# A nanobody against the ferredoxin subunit of a non-heme iron oxygenase

Target, the ferredoxin subunit from Chloroflexota: MKKWVALCAASEIAPGQREVFGVDNRWIAVFNVSEKIYAIEDLCTHDGNELAFDRADQPSKLVGYEIECPRHGGRFDIRSGKATRSPAEIAVPWYETRIHAGKIEVLT

Starting nanobody: QVQLVETGGGLVQPGGSLRLSCTASGFTFSDANMNWVRQAPGKGLEWLSGIAVVQDRAYYADSVKGRFTISRDNAKNTLYLQMNSLQPDDTAVYFCAKESRSIFRRGDLGALDIWGQGTQVTVSS

Predicted structure:
Amino acid sequence: MKKWVALCAASEIAPGQREVFGVDNRWIAVFNVSEKIYAIEDLCTHDGNELAFDRADQPSKLVGYEIECPRHGGRFDIRSGKATRSPAEIAVPWYETRIHAGKIEVLT
Amino acid sequence: QVQLVETGGGLVQPGGSLRLSCTASGFTFSDANMNWVRQAPGKGLEWLSGIAVVQDRAYYADSVKGRFTISRDNAKNTLYLQMNSLQPDDTAVYFCAKESRSIFRRGDLGALDIWGQGTQVTVSS
């Protein structure tokens, strides 16, 4: 059964910013784009590694709503998890989000 | 009773190395996100590193990245911090700390609820 999990205060992820949270047995990347919150698994399905930040802890390229894997250039839509640019082929899991009582929550 | 005990601190010359250990009891260590934090004399707390349950993914503050390595041995309920290339401004009391929730977030001191007593590291000539 899915439940809402509080991650942080809504103010802690400003517009244009992102953060990664370890939740149970998965990593969830949370993006604030123009005051809307989006969440996908922090997983490049092409190589099995991190997606939201590169190895030097720099934010991966975000073009509109497409997050780009810093290693191979595949892209995923952060709103749906769909693969949008080769070599990415398999969608990443996405998560419903809300702001509730001042906190960002994800449905997992 | 939940307990964290740090050992391995001491006096070391600049450029030297130390390995800190943190032995845990009273909780299931393999289910816990663990962190290292330090407090230099007269300063606030500084988060240094964390290691998450999921895939043992490790994170580091910029001030220690490349010099410090976090690891753990679940069979021994022990968290480690290998500290290399130590400099005088690394002088501090070093604490291990347990995440209060199943959620890991790098650099979140407010989520740390169980702390060890700390071990002193002094780097001087």
């Amino acid at each position: 059964m899915k439940k809402w999990v509080a991650l942080c205060a809504a103010s802690e992820i400003a517009p244009g910013q992102r953060e990664v949270f370890g939740v149970d047995n998965r990593w969830i990347a949370v993006f604030n784009v123009s005051e809307k919150i989006y969440a996908i698994e922090d997983l490049c399905t092409h190589d099995g590694n991190e997606l939201a930040f590169d190895r030097a802890d720099q934010p991966s390229k975000l073009v509109g709503y497409e997050i780009e894997c810093p290693r191979h250039g595949g892209r995923f839509d952060i709103r749906s998890g769909k693969a949008t640019r080769s070599p990415a082929e398999i969608a990443v899991p996405w998560y419903e989000t809300r702001i509730h009582a001042g906190k960002i929550e994800v449905l997992t | 009773q939940v307990q964290l005990v740090e050992t391995g601190g001491g006096l070391v010359q600049p450029g030297g190395s130390l390995r800190l250990s943190c032995t845990a009891s009273g909780f299931t260590f393999s289910d816990a996100n663990m962190n290292w934090v330090r407090q230099a004399p007269g300063k606030g707390l500084e988060w240094l590193s964390g290691i998450a349950v999921v895939q043992d993914r490790a994170y580091y503050a910029d001030s220690v990245k490349g010099r410090f390595t976090i690891s753990r041995d679940n069979a021994k309920n022990t968290l480690y911090l290998q500290m290399n290339s130590l400099q005088p401004d690394d002088t501090a009391v070093y604490f291990c700390a347990k995440e209060s929730r199943s959620i890991f977030r790098r650099g979140d001191l407010g989520a740390l609820d169980i702390w060890g007593q700390g071990t002193q590291v002094t780097v001087s000539s």

Residues are numbered sequentially along each chain, not by an antibody scheme. All structures and binding effects were computed with a model rather than measured.

The site on the target combined strand residues, including Val5, Phe21, Gly22 and Trp27, with the acidic Glu12, Glu19, Asp42, Glu50 and Asp57. In the starting design, the binder's CDR2 loop gathered around target Trp27, while its CDR3 loop lay along Phe21 and Gly22. Each round made a replacement in the best design so far.

## CDR2 beside target Trp27

In round 1, V54I left the binder about equally potent in predicted binding and was not kept. Binder Val54 had rested against target Asn25, Arg26 and Trp27, with a backbone hydrogen bond to Trp27. The longer isoleucine also reached Gly22 and Asp24, but that hydrogen bond disappeared, as did the salt bridge from binder Arg57 to target Glu50. Gains and losses may have cancelled.

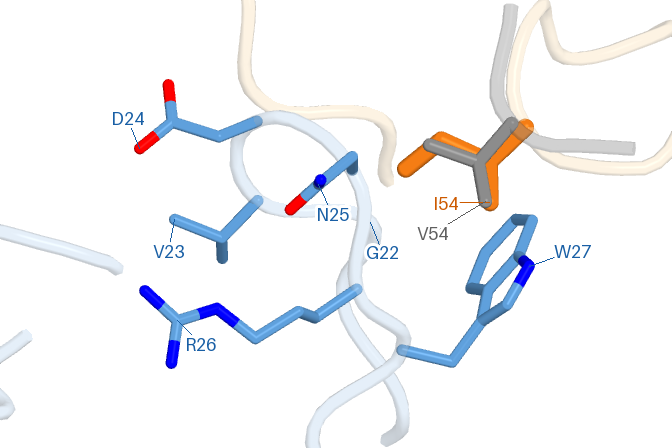
V54I beside target Gly22 through Trp27, with the old side chain gray, the new one orange and target residues blue. Throughout, dashed lines are the polar contacts of just the one model drawn; some don't hold up in repeat predictions, and the text doesn't count them.

In round 2, the predicted outcome of R57H for engagement of the target was a loss. Binder Arg57 had lain against target Trp27 and Glu50 and formed salt bridges with Asp42 and Glu50. The variant could not be placed reliably. Histidine, shorter and mostly neutral, was probably a poor partner for those carboxylates.

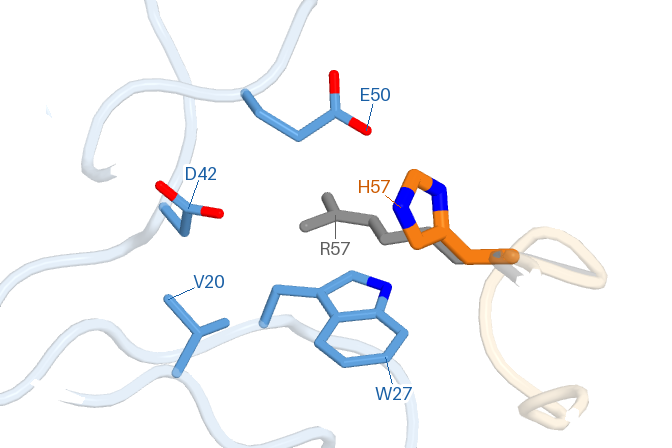
R57H laid onto the earlier design's pose, near target Trp27, Asp42 and Glu50.

In round 3, the computed binding verdict on R57G was much worse, and Arg57 stayed. No dependable binding geometry emerged. Glycine offered neither charge for the target's acids nor a side chain to cover Trp27, which may explain a larger loss than with histidine.

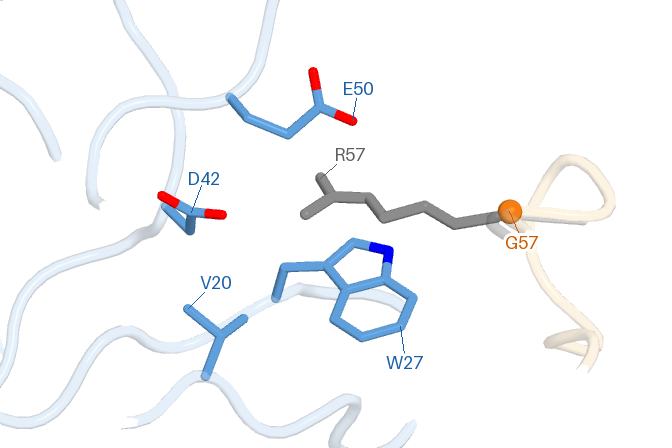
R57G laid onto the earlier design's pose, near target Trp27, Asp42 and Glu50.

## CDR3 along the target's strands

In round 4, S102G shifted predicted binding strongly in the binder's favor and was carried forward. Binder Ser102 had only grazed target Gly22 and Asp24, and glycine made similarly faint contact that extended to Val23. These contacts did not explain so large a gain. Glycine tolerates backbone angles that serine disfavors, so it may have let the loop settle more comfortably.

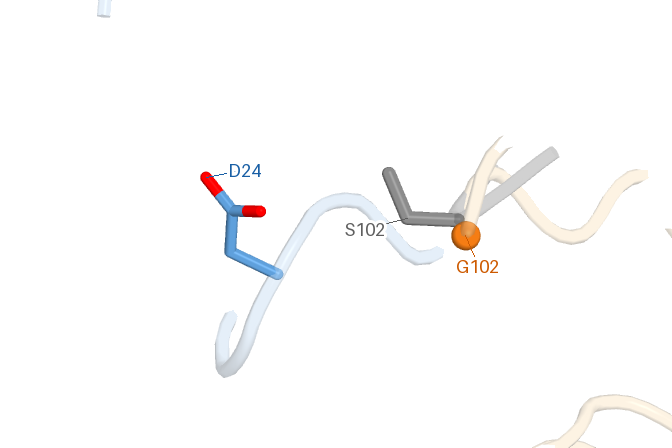
S102G beside target Asp24.

In round 5, F104Y was predicted to give a far poorer binder than the best design so far. Binder Phe104 had leaned on target Trp27 while its backbone hydrogen-bonded to that of Gly22. Tyrosine added only a hydroxyl, yet the arrangement of the complex became uncertain. The ring's tip may have had no room or partner for a polar group.

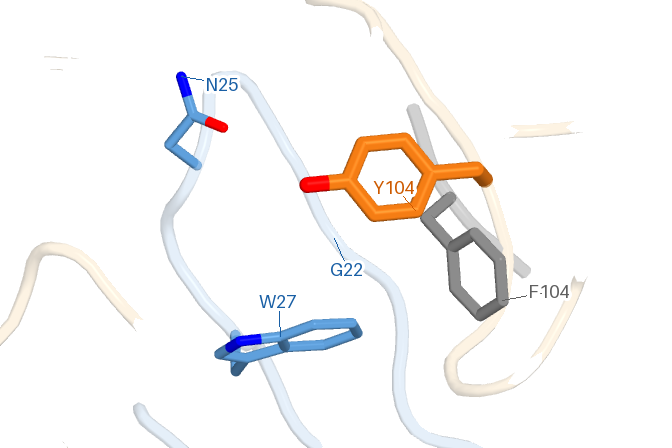
F104Y with target Gly22, Asn25 and Trp27.

In round 6, F104T rendered the binder far less potent in modelled binding, with no trustworthy placement on the target. Threonine could in principle have kept the backbone bond to target Gly22, but its small, polar side chain was unlikely to replace a phenyl ring against Trp27.

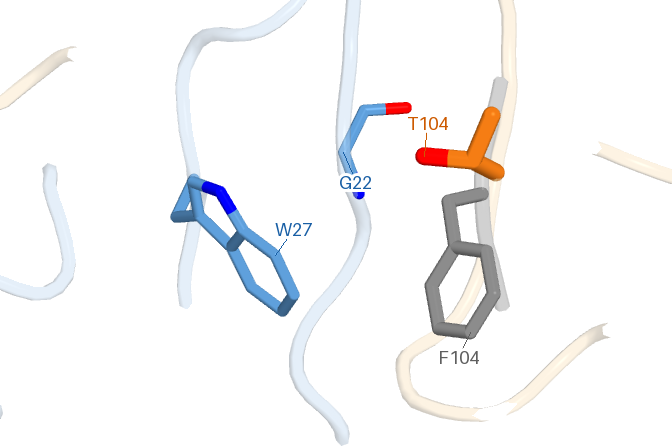
F104T with target Gly22 and Trp27.

In round 7, the outcome of R105N was a large loss of predicted engagement. Binder Arg105 had stretched across target Glu12, Glu19 and Phe21, forming a salt bridge with Glu12. Asparagine retained only the Phe21 contact, and binder Gln55 lost a hydrogen bond to target Trp27. New hydrogen bonds joined binder Arg57 to the backbone of target Asp42, and binder Gly102 to that of target Asp24, but apparently could not make up for arginine's reach and charge.

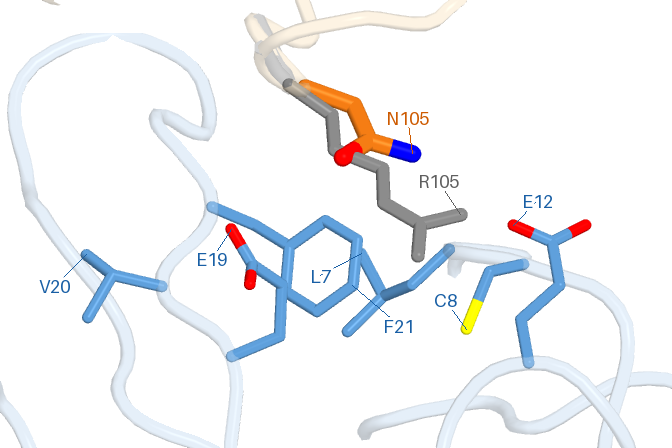
R105N with target Glu12, Glu19 and Phe21.

In round 8, the verdict on I103N was sharply worsened computed binding. Binder Ile103 had nestled against target Val5 and Phe21, whereas the variant found no well-defined position. An amide is costly to bury without hydrogen-bond partners, so asparagine probably suited this nonpolar patch badly.

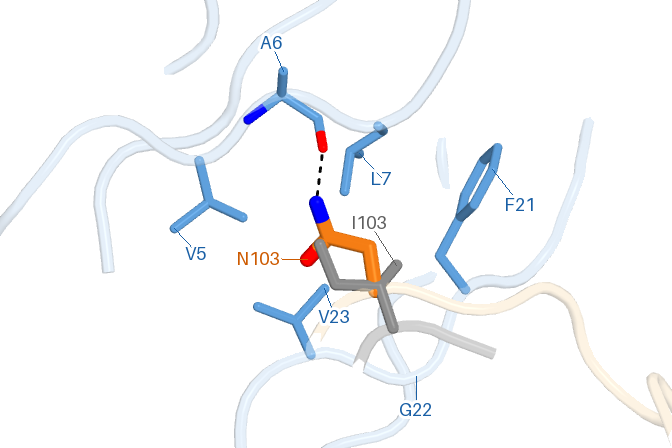
I103N with target Val5, Leu7, Phe21 and Val23.

In round 9, R106T moved expected binding far in the unfavorable direction. Binder Arg106 had formed salt bridges with target Glu19 and Asp57. The variant's contacts could not be established, but a short, neutral threonine presumably could not link those acids.

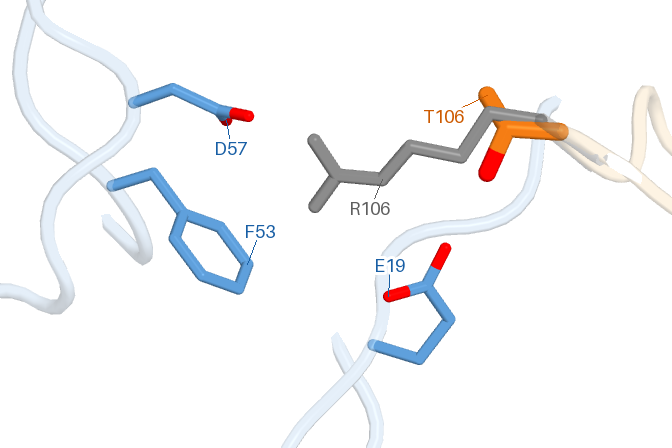
R106T laid onto the earlier design's pose, near target Glu19, Phe53 and Asp57.

In round 10, R105W was predicted to make a much poorer binder, with no reliable fit. Tryptophan offered a broad ring to target Phe21 but no charge to Glu12, suggesting that bulk could not stand in for arginine's salt bridge. The best design so far still carried S102G alone.

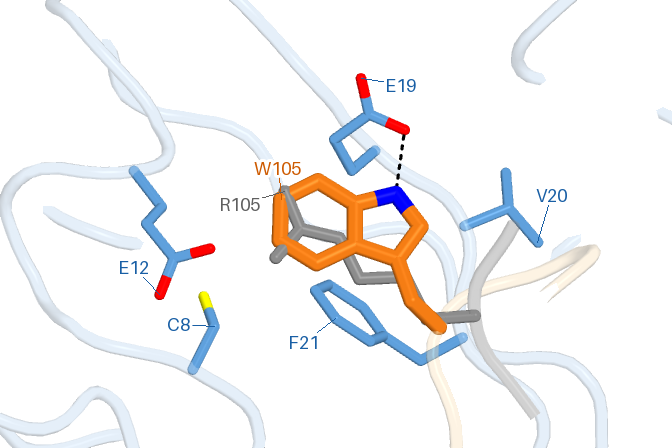
R105W with target Glu12, Glu19 and Phe21.

## Both loops around target Phe21 to Trp27

In round 11, V54I, now alongside Gly102, rendered the binder far more potent in predicted binding and was kept. Isoleucine preserved valine's contacts with target Asn25, Arg26 and Trp27, added Gly22 and Val23, and this time retained the backbone hydrogen bond to Trp27. Binder Arg57 kept its salt bridges and gained a hydrogen bond to the backbone of target Asp42, while binder Ile103 came against target Val23. The same replacement had been neutral in round 1, so its value depended on Gly102, which perhaps let the loops accommodate the extra carbon without sacrificing polar contacts.

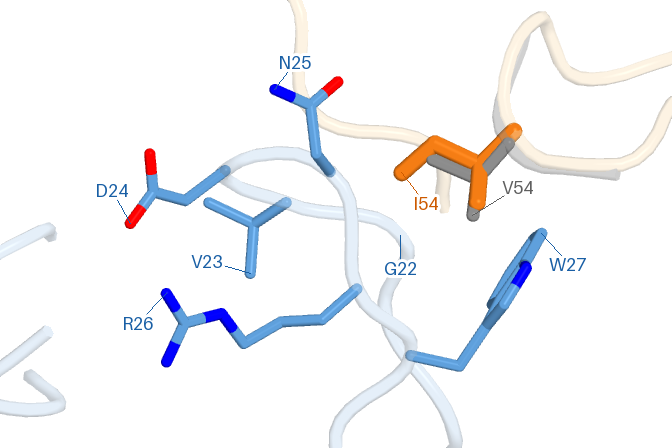
V54I with target Gly22, Val23, Asn25, Arg26 and Trp27.

In round 12, the result of R105F for modelled engagement was a large loss. Binder Arg105 had touched target Phe21 and paired with Glu12, and the variant lacked a convincing bound arrangement. Asparagine, tryptophan and phenylalanine differed in shape but all removed the positive charge, a likely common cause.

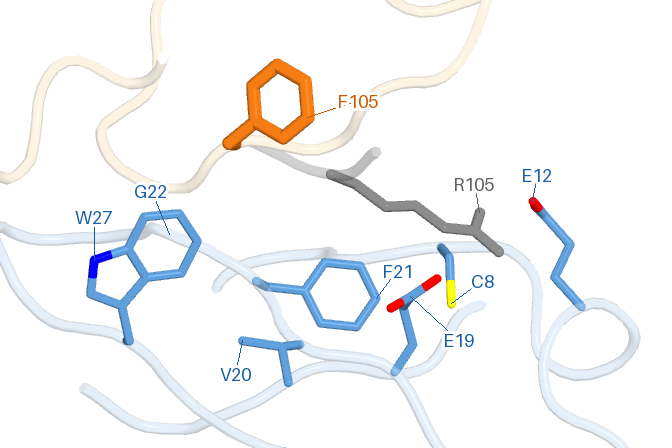
R105F laid onto the earlier design's pose, near target Glu12, Glu19 and Phe21.

In round 13, the predicted binding verdict on F104I was much worse, and the binder's position became doubtful. Isoleucine remained hydrophobic, but its branched side chain probably could not reproduce the fit of a flat ring against target Trp27.

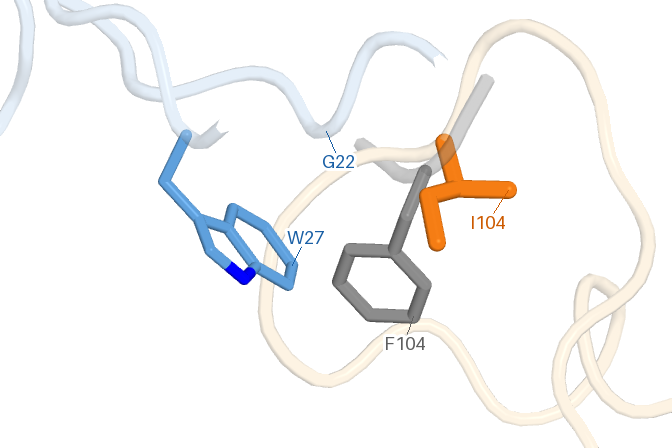
F104I with target Gly22 and Trp27.

In round 14, Y59L shifted computed binding heavily for the worse. Binder Tyr59 had also rested on target Trp27, and the leucine variant could not be located with confidence. The ring may have mattered here too, although this replacement did not separate its role from that of the hydroxyl.

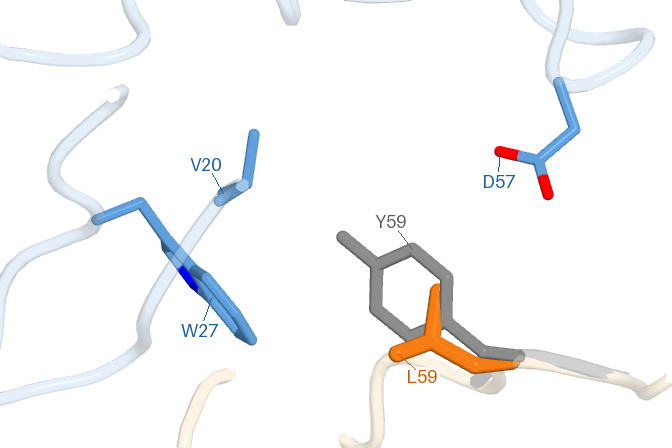
Y59L laid onto the earlier design's pose, near target Val20, Trp27 and Asp57.

In round 15, R57Y was predicted to leave a far poorer binder, again without a settled geometry. Tyrosine might have covered target Trp27, but it could not supply arginine's salt bridges to Asp42 and Glu50. As with histidine and glycine, the loss pointed to a need for a long, positive side chain.

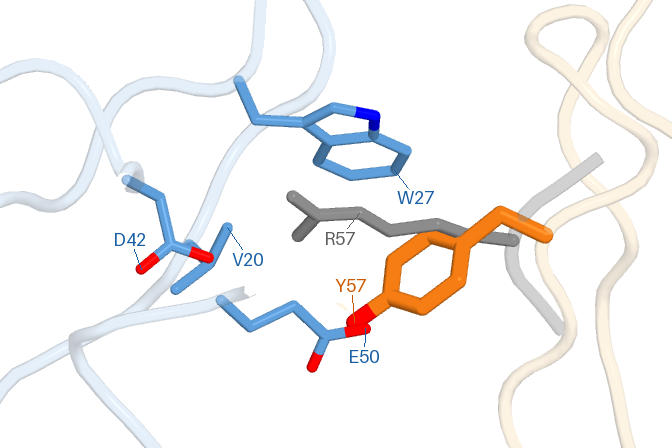
R57Y laid onto the earlier design's pose, near target Trp27, Asp42 and Glu50.

In round 16, F104L made the binder much less potent in expected binding, and whether the contacts with target Gly22 and Trp27 survived was unclear. Together with tyrosine, threonine and isoleucine, leucine suggested that this position required both an aromatic ring and a nonpolar tip.

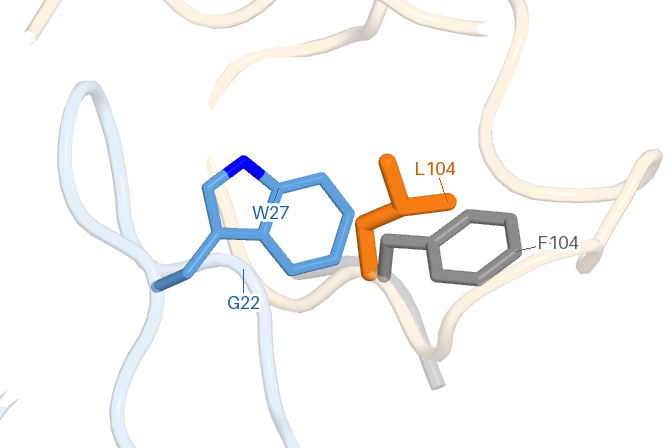
F104L with target Gly22 and Trp27.

## The whole interface

The best design overall carried S102G and V54I. Its interface was modelled with confidence, and its predicted binding was far better than that of the starting design.

Final design: QVQLVETGGGLVQPGGSLRLSCTASGFTFSDANMNWVRQAPGKGLEWLSGIAVIQDRAYYADSVKGRFTISRDNAKNTLYLQMNSLQPDDTAVYFCAKESRGIFRRGDLGALDIWGQGTQVTVSS

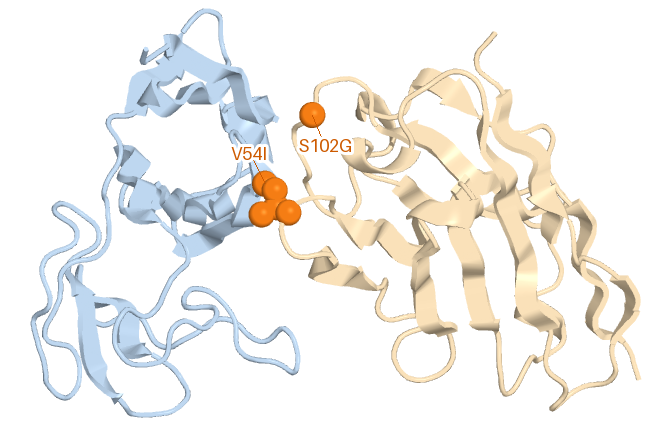
The final complex, with the target pale blue, the binder pale orange and the side chains that differ from the start as orange spheres.

The predictions favored a binder that surrounded target Trp27 with Ala52, Ile54, Arg57, Tyr59 and Phe104, with Gln55 adding a hydrogen bond. They preferred an unsubstituted phenyl ring at binder position 104, tyrosine over leucine at 59, and a hydrophobic side chain at 103 against target Val5 and Val23. Around this core they favored long, positive side chains: binder Arg57 for target Asp42 and Glu50, Arg105 for Glu12, and Arg106 for Glu19 and Asp57.

The changes to avoid, by these predictions, were removing those charges, exchanging the rings for smaller side chains, and adding polarity at 103 or 104. The computed gains came from glycine at the lightly engaged position 102 and, with that glycine in place, the slightly larger isoleucine at 54.